# Designing a minibinder for a bacterial MoaD/ThiS family protein

The target is a bacterial MoaD/ThiS family protein.

Target sequence: MGQGVRITVRARIVGHIDGRSVHASGEVELKAGITIREFFKRADASMGLKKEKPFKRAFKQGVRPMVLLNGDRIELPEEGTHALTDGDEVTVILALVGG

Starting binder sequence: SPAAGMFASFSKKDLLTVRDAFRETTQFNLDIVENGDGEDRERAERILAILRDYGNAVHVELRKAEAAEAA

Predicted structure:
Amino acid sequence: MGQGVRITVRARIVGHIDGRSVHASGEVELKAGITIREFFKRADASMGLKKEKPFKRAFKQGVRPMVLLNGDRIELPEEGTHALTDGDEVTVILALVGG
Amino acid sequence: SPAAGMFASFSKKDLLTVRDAFRETTQFNLDIVENGDGEDRERAERILAILRDYGNAVHVELRKAEAAEAA
Repeated sequence: MGQGVRITVRARIVGHIDGRSVHASGEVELKAGITIREFFKRADASMGLKKEKPFKRAFKQGVRPMVLLNGDRIELPEEGTHALTDGDEVTVILALVGG
Repeated sequence: SPAAGMFASFSKKDLLTVRDAFRETTQFNLDIVENGDGEDRERAERILAILRDYGNAVHVELRKAEAAEAA
């Protein structure tokens, strides 16, 4: 079984929530095969952001974040089933409504 | 600027991607302001104010990255 295979995803989140700046980065260890949707559910805890929960809150308030995967823009939630691989870099920019 | 320094850790590749995305999103919302009304227009105007601030911050970081390459 693949339980012992883990990947590391580098994460960065910037922007504003409730008028406050959010600037955080870190590494998130995950099982291989994890989707970017599941990454958003786990990133807050892994990065020590359980109080603010900026990754969970990125999709609330009727606005969509801008999300880059390895420098390429992706559309969420539509591309949420994309599987992450070791060394992937996810950047989230808050408070934007997608065009 | 509320967005000052927000993009300081971004690579030049990421800055260019974000700049292009901000330009597209700006045009989308300008079309809404021009052709829409009510709540949709008001929301688009608020988004444009945010995009202006974020776009300026990205531009600052792009100028720094370009200067560093020229040195």

Every structure described here, and every gain, loss or tie, is a computational estimate rather than a measurement.

## 1. Binder position 54

If Y to N at position 54 is engineered into the starting binder, the target is predicted to find it a looser partner. In helix 2, Y54 rests against target H16, I93 and L96 and hydrogen bonds to H16 and the backbone of L94. The variant cannot be placed reliably, perhaps because N is too short to span this patch. The starting binder remains the parent, the best design so far.

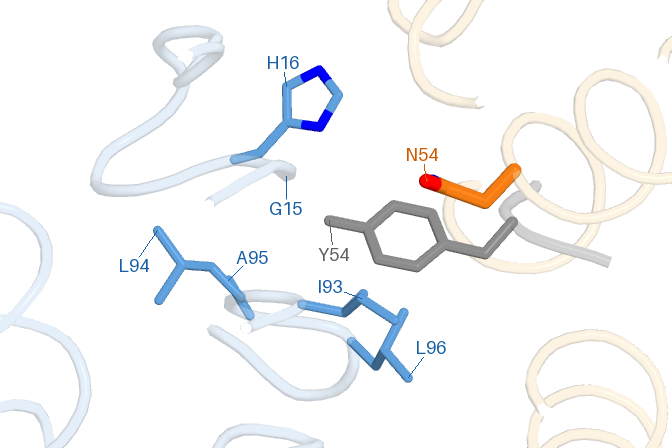
Y to N at position 54 near target H16, I93, L94 and L96, with the old side chain gray, the new one orange and target residues blue. Dashes in these pictures mark polar contacts in a single prediction; the discussion ignores those that don't recur across predictions.

## 2. Binder position 50

If I to M at position 50 is made, binding to the target is likely to be better. I50, in helix 2, only grazes target A95 and L96, whereas M50 settles against A95. An unbranched, flexible side chain may reach this hydrophobic loop more easily. The variant becomes the parent.

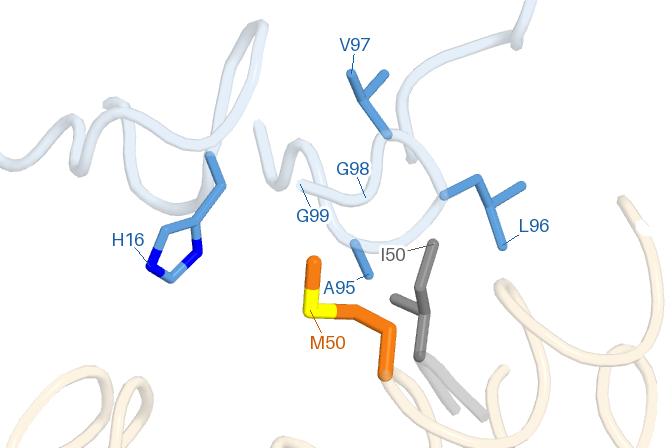
I to M at position 50, beside target A95, L96 and V97.

## 3. Binder position 54

Of the parent and the variant with Y to V at position 54, the better predicted binder is the parent. Here Y54 contacts target H16, I93 and A95 and hydrogen bonds to both the side chain and backbone of H16. V can make neither bond, and its binding mode is uncertain. With N and V both discarded, reach seems to matter more than polarity alone.

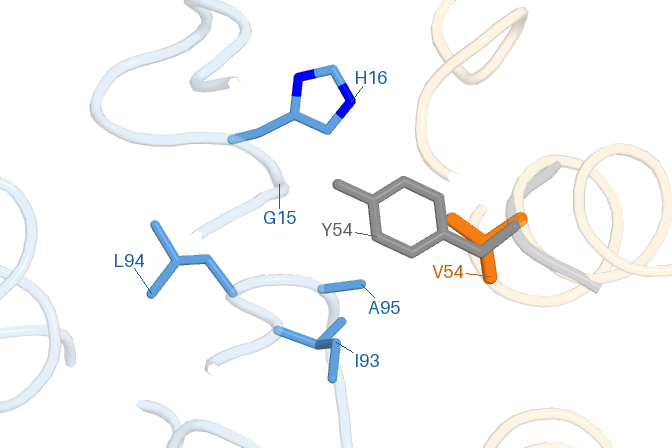
Y to V at position 54, beside target H16, I93 and A95.

## 4. Binder positions 6 and 50

Engineered into the parent together, M to Q at position 6 and M to I at position 50 greatly loosen predicted binding. M6, in the binder's N-terminal loop, lies over target V14 and G15, while M50 meets A95. No dependable complex emerges for the variant. The second change undoes round 2 and the first makes a hydrophobic contact polar, so both may contribute. Neither is kept.

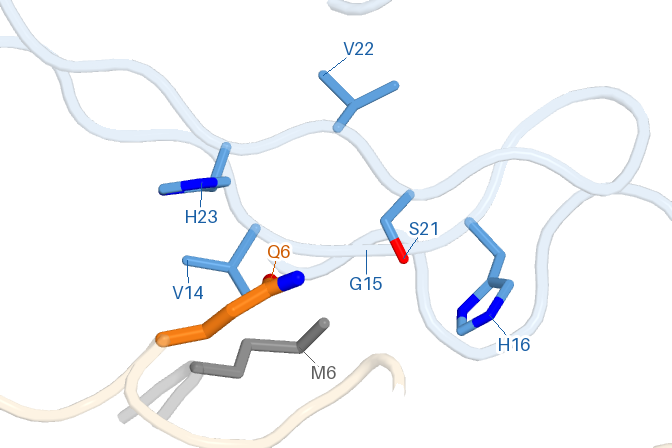
M to Q at position 6, near target V14, G15 and H16.

## 5. Binder position 9

With S to H at position 9, the target is expected to find the binder a looser partner. The loop residue S9 hydrogen bonds to target R12 through both its backbone and its side chain, but H9 retains only the backbone bond. The small hydroxyl apparently suits R12 better than an imidazole ring does, and S9 stays.

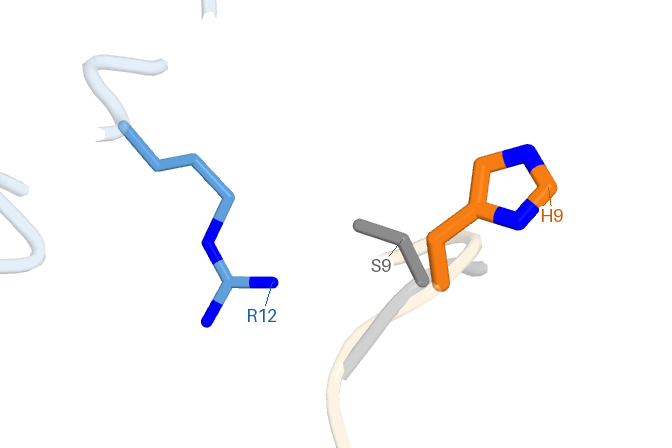
S to H at position 9, beside target R12.

## 6. Binder position 10

If F to L at position 10 is made, predicted binding is poorer. From the binder's loop, F10 covers target R12, V14, T91 and I93, all on strands. L is also hydrophobic, yet leaves the binder's placement in doubt, suggesting that this surface needs the breadth of a ring. The parent keeps F10.

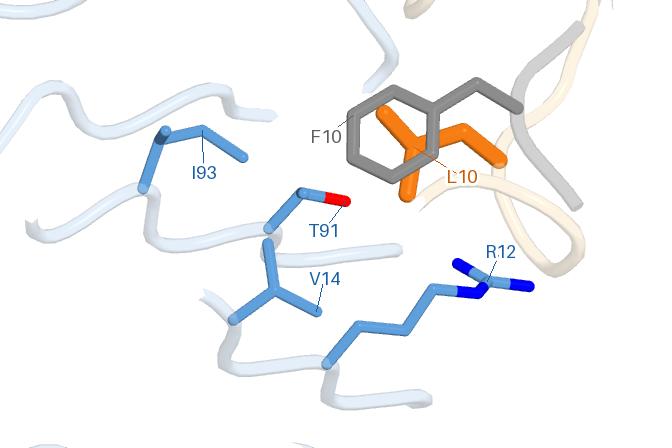
F to L at position 10, among target R12, V14, T91 and I93.

## 7. Binder position 17

Between the parent and the variant with T to Q at position 17, the parent is computed to bind better and is retained. T17, in helix 1, hydrogen bonds to the backbone of target G71. Q can also form hydrogen bonds, but may be too long for so close an approach. Its contacts are unknown because the variant has no trustworthy bound structure.

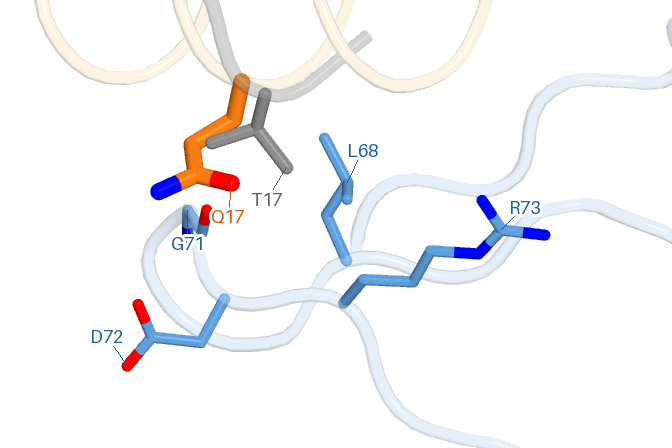
T to Q at position 17, near target L68, G71, D72 and R73.

## 8. Binder position 10

Introduced into the parent, F to G at position 10 sharply loosens modelled binding. G removes the side chain that covers target R12, V14, T91 and I93, and no convincing complex is found. The loss exceeds that with L, consistent with a need for hydrophobic bulk, although G may also make the loop too mobile. F10 stays.

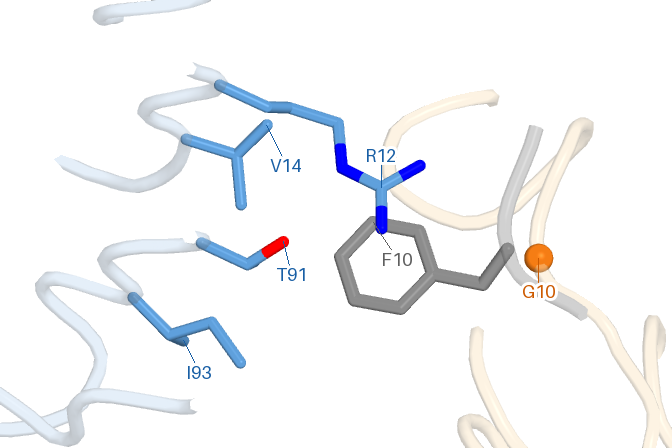
F to G at position 10, laid onto the parent's pose beside target R12, V14, T91 and I93.

## 9. Binder position 24

If E to Q at position 24 is engineered into the binder, the target is predicted to find it an essentially unchanged partner. E24, in helix 1, forms a salt bridge with target R73, which Q24 merely brushes. The bridge thus seems to add little, as is common for ion pairs exposed to water. The parent stands.

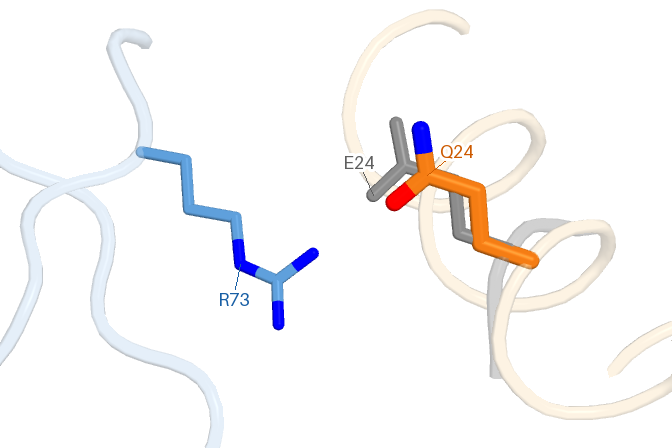
E to Q at position 24, beside target R73.

## 10. Binder position 21

If A to R at position 21 is made, binding is likely to be poorer. Like A21, the new helix 1 residue touches target M66 and R73, but it brings a positive charge close to R73. Repulsion plausibly outweighs a new contact between binder F22 and target I93. The change is dropped.

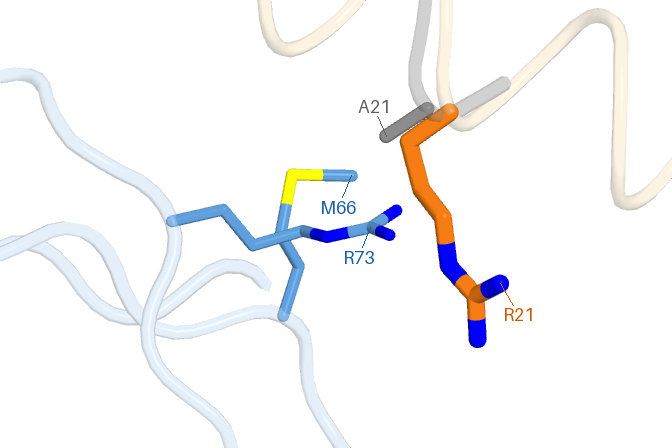
A to R at position 21, beside target M66 and R73.

## 11. Binder positions 6 and 21

Of the parent and a variant combining M to Q at position 6 with A to E at position 21, the parent is by far the better predicted binder and is kept. M6 normally meets target V14 and G15, and A21 meets M66 and R73. E21 might in principle pair with R73, but the variant cannot be positioned with confidence. Q6 also features in the large loss of round 4, which casts suspicion on it, though neither round isolates it.

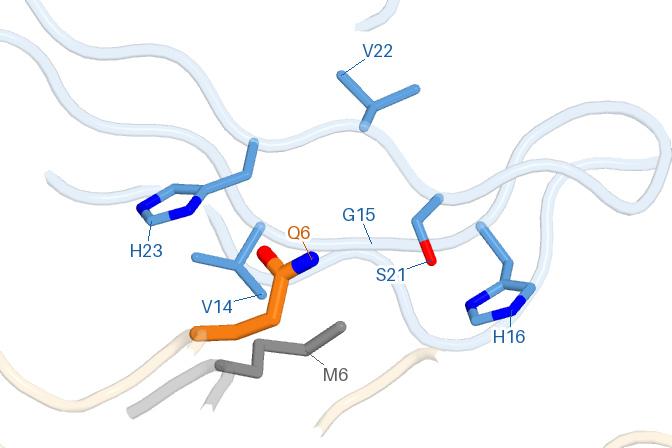
M to Q at position 6, near target V14, G15 and H23.

## 12. Binder position 21

Engineered into the parent, A to Y at position 21 tightens predicted binding. Y21 keeps the contacts with target M66 and R73, probably offering them more surface than A without the charge of R.

The surrounding interface also shifts. Binder F7 moves from target I93 to V14, binder F22 reaches I93, and the backbone of binder G5 bonds to target H23. Binder K13 and T17 lose their hydrogen bonds to the backbones of target N70 and G71. The gain may therefore not be purely local. This variant is the new parent.

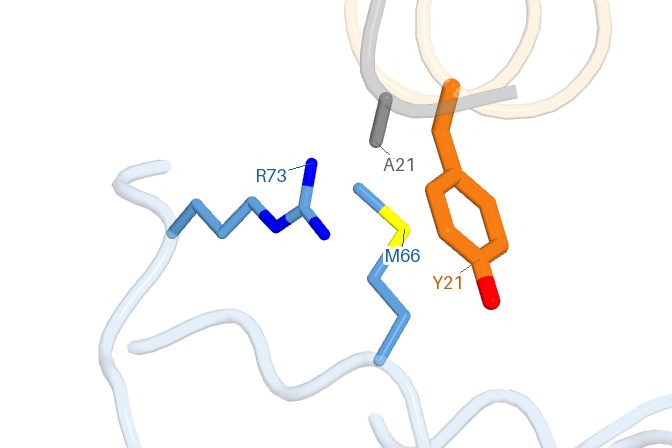
A to Y at position 21, beside target M66 and R73.

## 13. Binder position 54

Given Y to R at position 54, the target is expected to find the binder a looser partner. Y54 now lies against target G15, H16 and L96 and hydrogen bonds to H16. R54 keeps L96 and bonds to the backbone of L94, but leaves G15 and H16. The shifts around round 12 largely reverse, and binder T17 also touches target L68. R seems long enough to preserve a defined complex, unlike N or V, but here may not compensate for losing H16. Y54 stays.

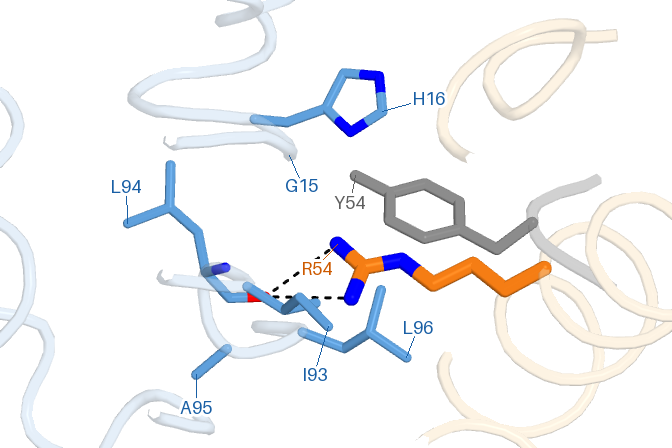
Y to R at position 54, near target G15, H16, L94 and L96.

## 14. Binder positions 14 and 54

If D to E at position 14 and Y to R at position 54 are made together, binding is likely to be better. R54 behaves as in round 13, and binder K13 and T17 again recover their bonds to the target backbone. In helix 1, E14 repeats the contacts of D14: a salt bridge with target R12, contact with L68 and proximity to the like-charged E89. The backbone of binder P2 gains a bond to target H16.

Since R54 alone is unfavorable, E14 makes the difference in this background. Its unchanged contacts do not explain why, though extra length may improve the salt bridge's geometry. Both changes enter the parent.

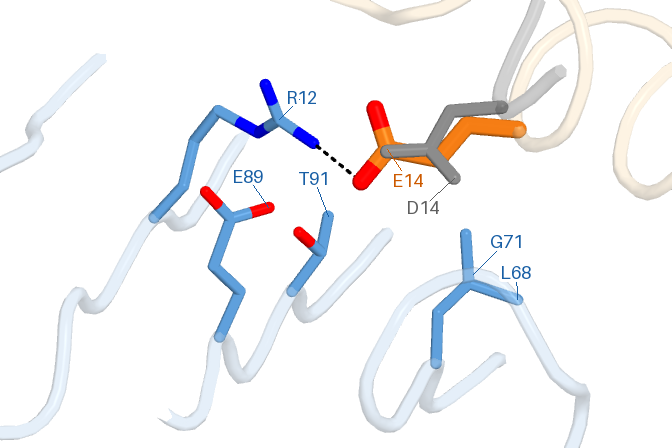
D to E at position 14, near target R12, L68 and E89.

## 15. Binder position 50

Of the parent and the variant with M to Y at position 50, the better modelled binder is the parent. M50 now rests on target L96. Y50 extends to V97 as well, but binder R46 loses its hydrogen bond to the backbone of target G98. The rigid ring may displace this end of the target, so more contact need not mean a better fit. M50 is retained.

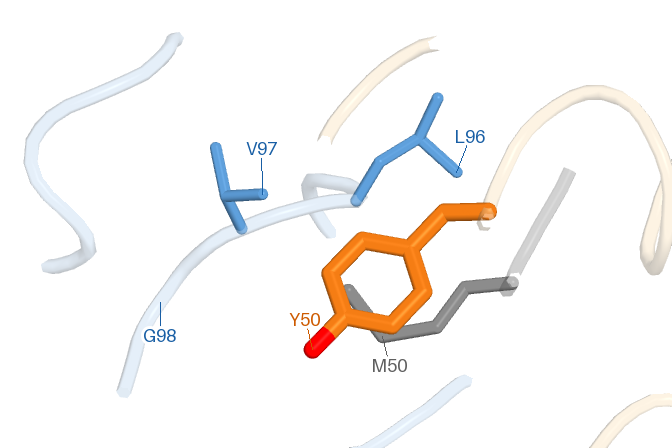
M to Y at position 50, beside target L96, V97 and G98.

## 16. Binder position 21

Introduced into the parent, Y to Q at position 21 is predicted to tighten binding. Q21 still contacts target M66 and R73 and adds a hydrogen bond to R73, for which a neutral amide seems well suited. Nearby, binder F22 gains contact with target M66, while binder V18 loses target I93. The variant becomes the parent.

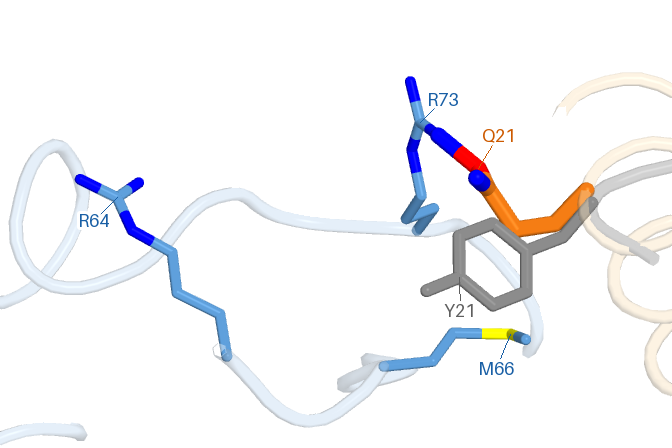
Y to Q at position 21, beside target M66 and R73.

## 17. Binder position 7

If F to L at position 7 is engineered into the binder, the target is predicted to find it a much looser partner. The loop residue F7 leans on target I93, and with L the binding mode becomes uncertain. As at position 10, a smaller aliphatic side chain appears unable to replace the ring. F7 stays.

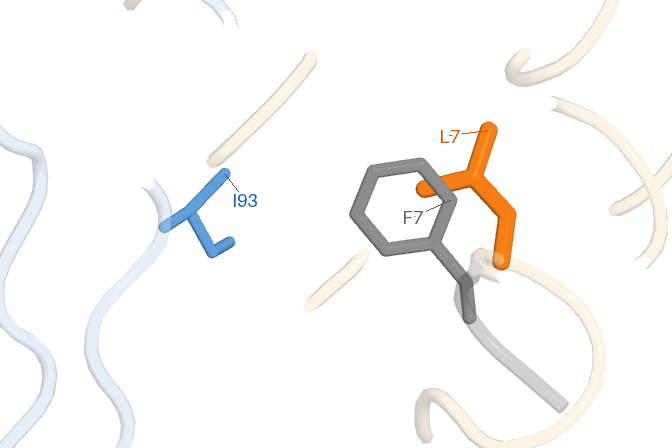
F to L at position 7, beside target I93.

## The final design and what the target favors

The best design is that of round 16, carrying E14, Q21, M50 and R54. It is predicted to bind far better than the starting binder, with a confidently modelled interface.

Final binder sequence: SPAAGMFASFSKKELLTVRDQFRETTQFNLDIVENGDGEDRERAERILAMLRDRGNAVHVELRKAEAAEAA

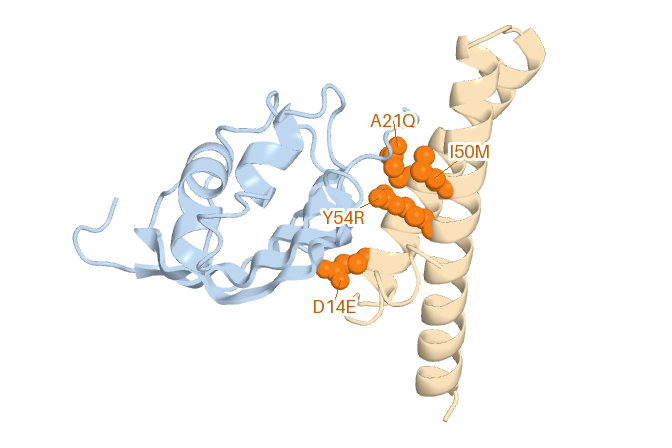
The final complex, with the target pale blue, the binder pale orange and side chains that differ from the start as orange spheres.

In the binder's N-terminal loop, the predictions favor aromatic F7 and F10 over the target strands around V14 and I93, and a small hydroxyl at position 9 for target R12. Hydrophobic M6 is probably worth keeping, although it is never changed alone.

In helix 1, they favor E14 opposite target R12, at least alongside R54, and the short T17 against the backbone of target G71. Position 21 does best with a neutral hydrogen-bonding side chain for target R73, while the charge at position 24 appears dispensable.

In helix 2, they favor flexible, hydrophobic M50 against target L96 and a long, hydrogen-bonding residue at position 54: Y when paired with D14, or R when accompanied by E14.

They argue against shrinking F7 or F10, enlarging S9 or T17, placing a positive charge at position 21, putting a bulky ring at position 50, and shortening residue 54.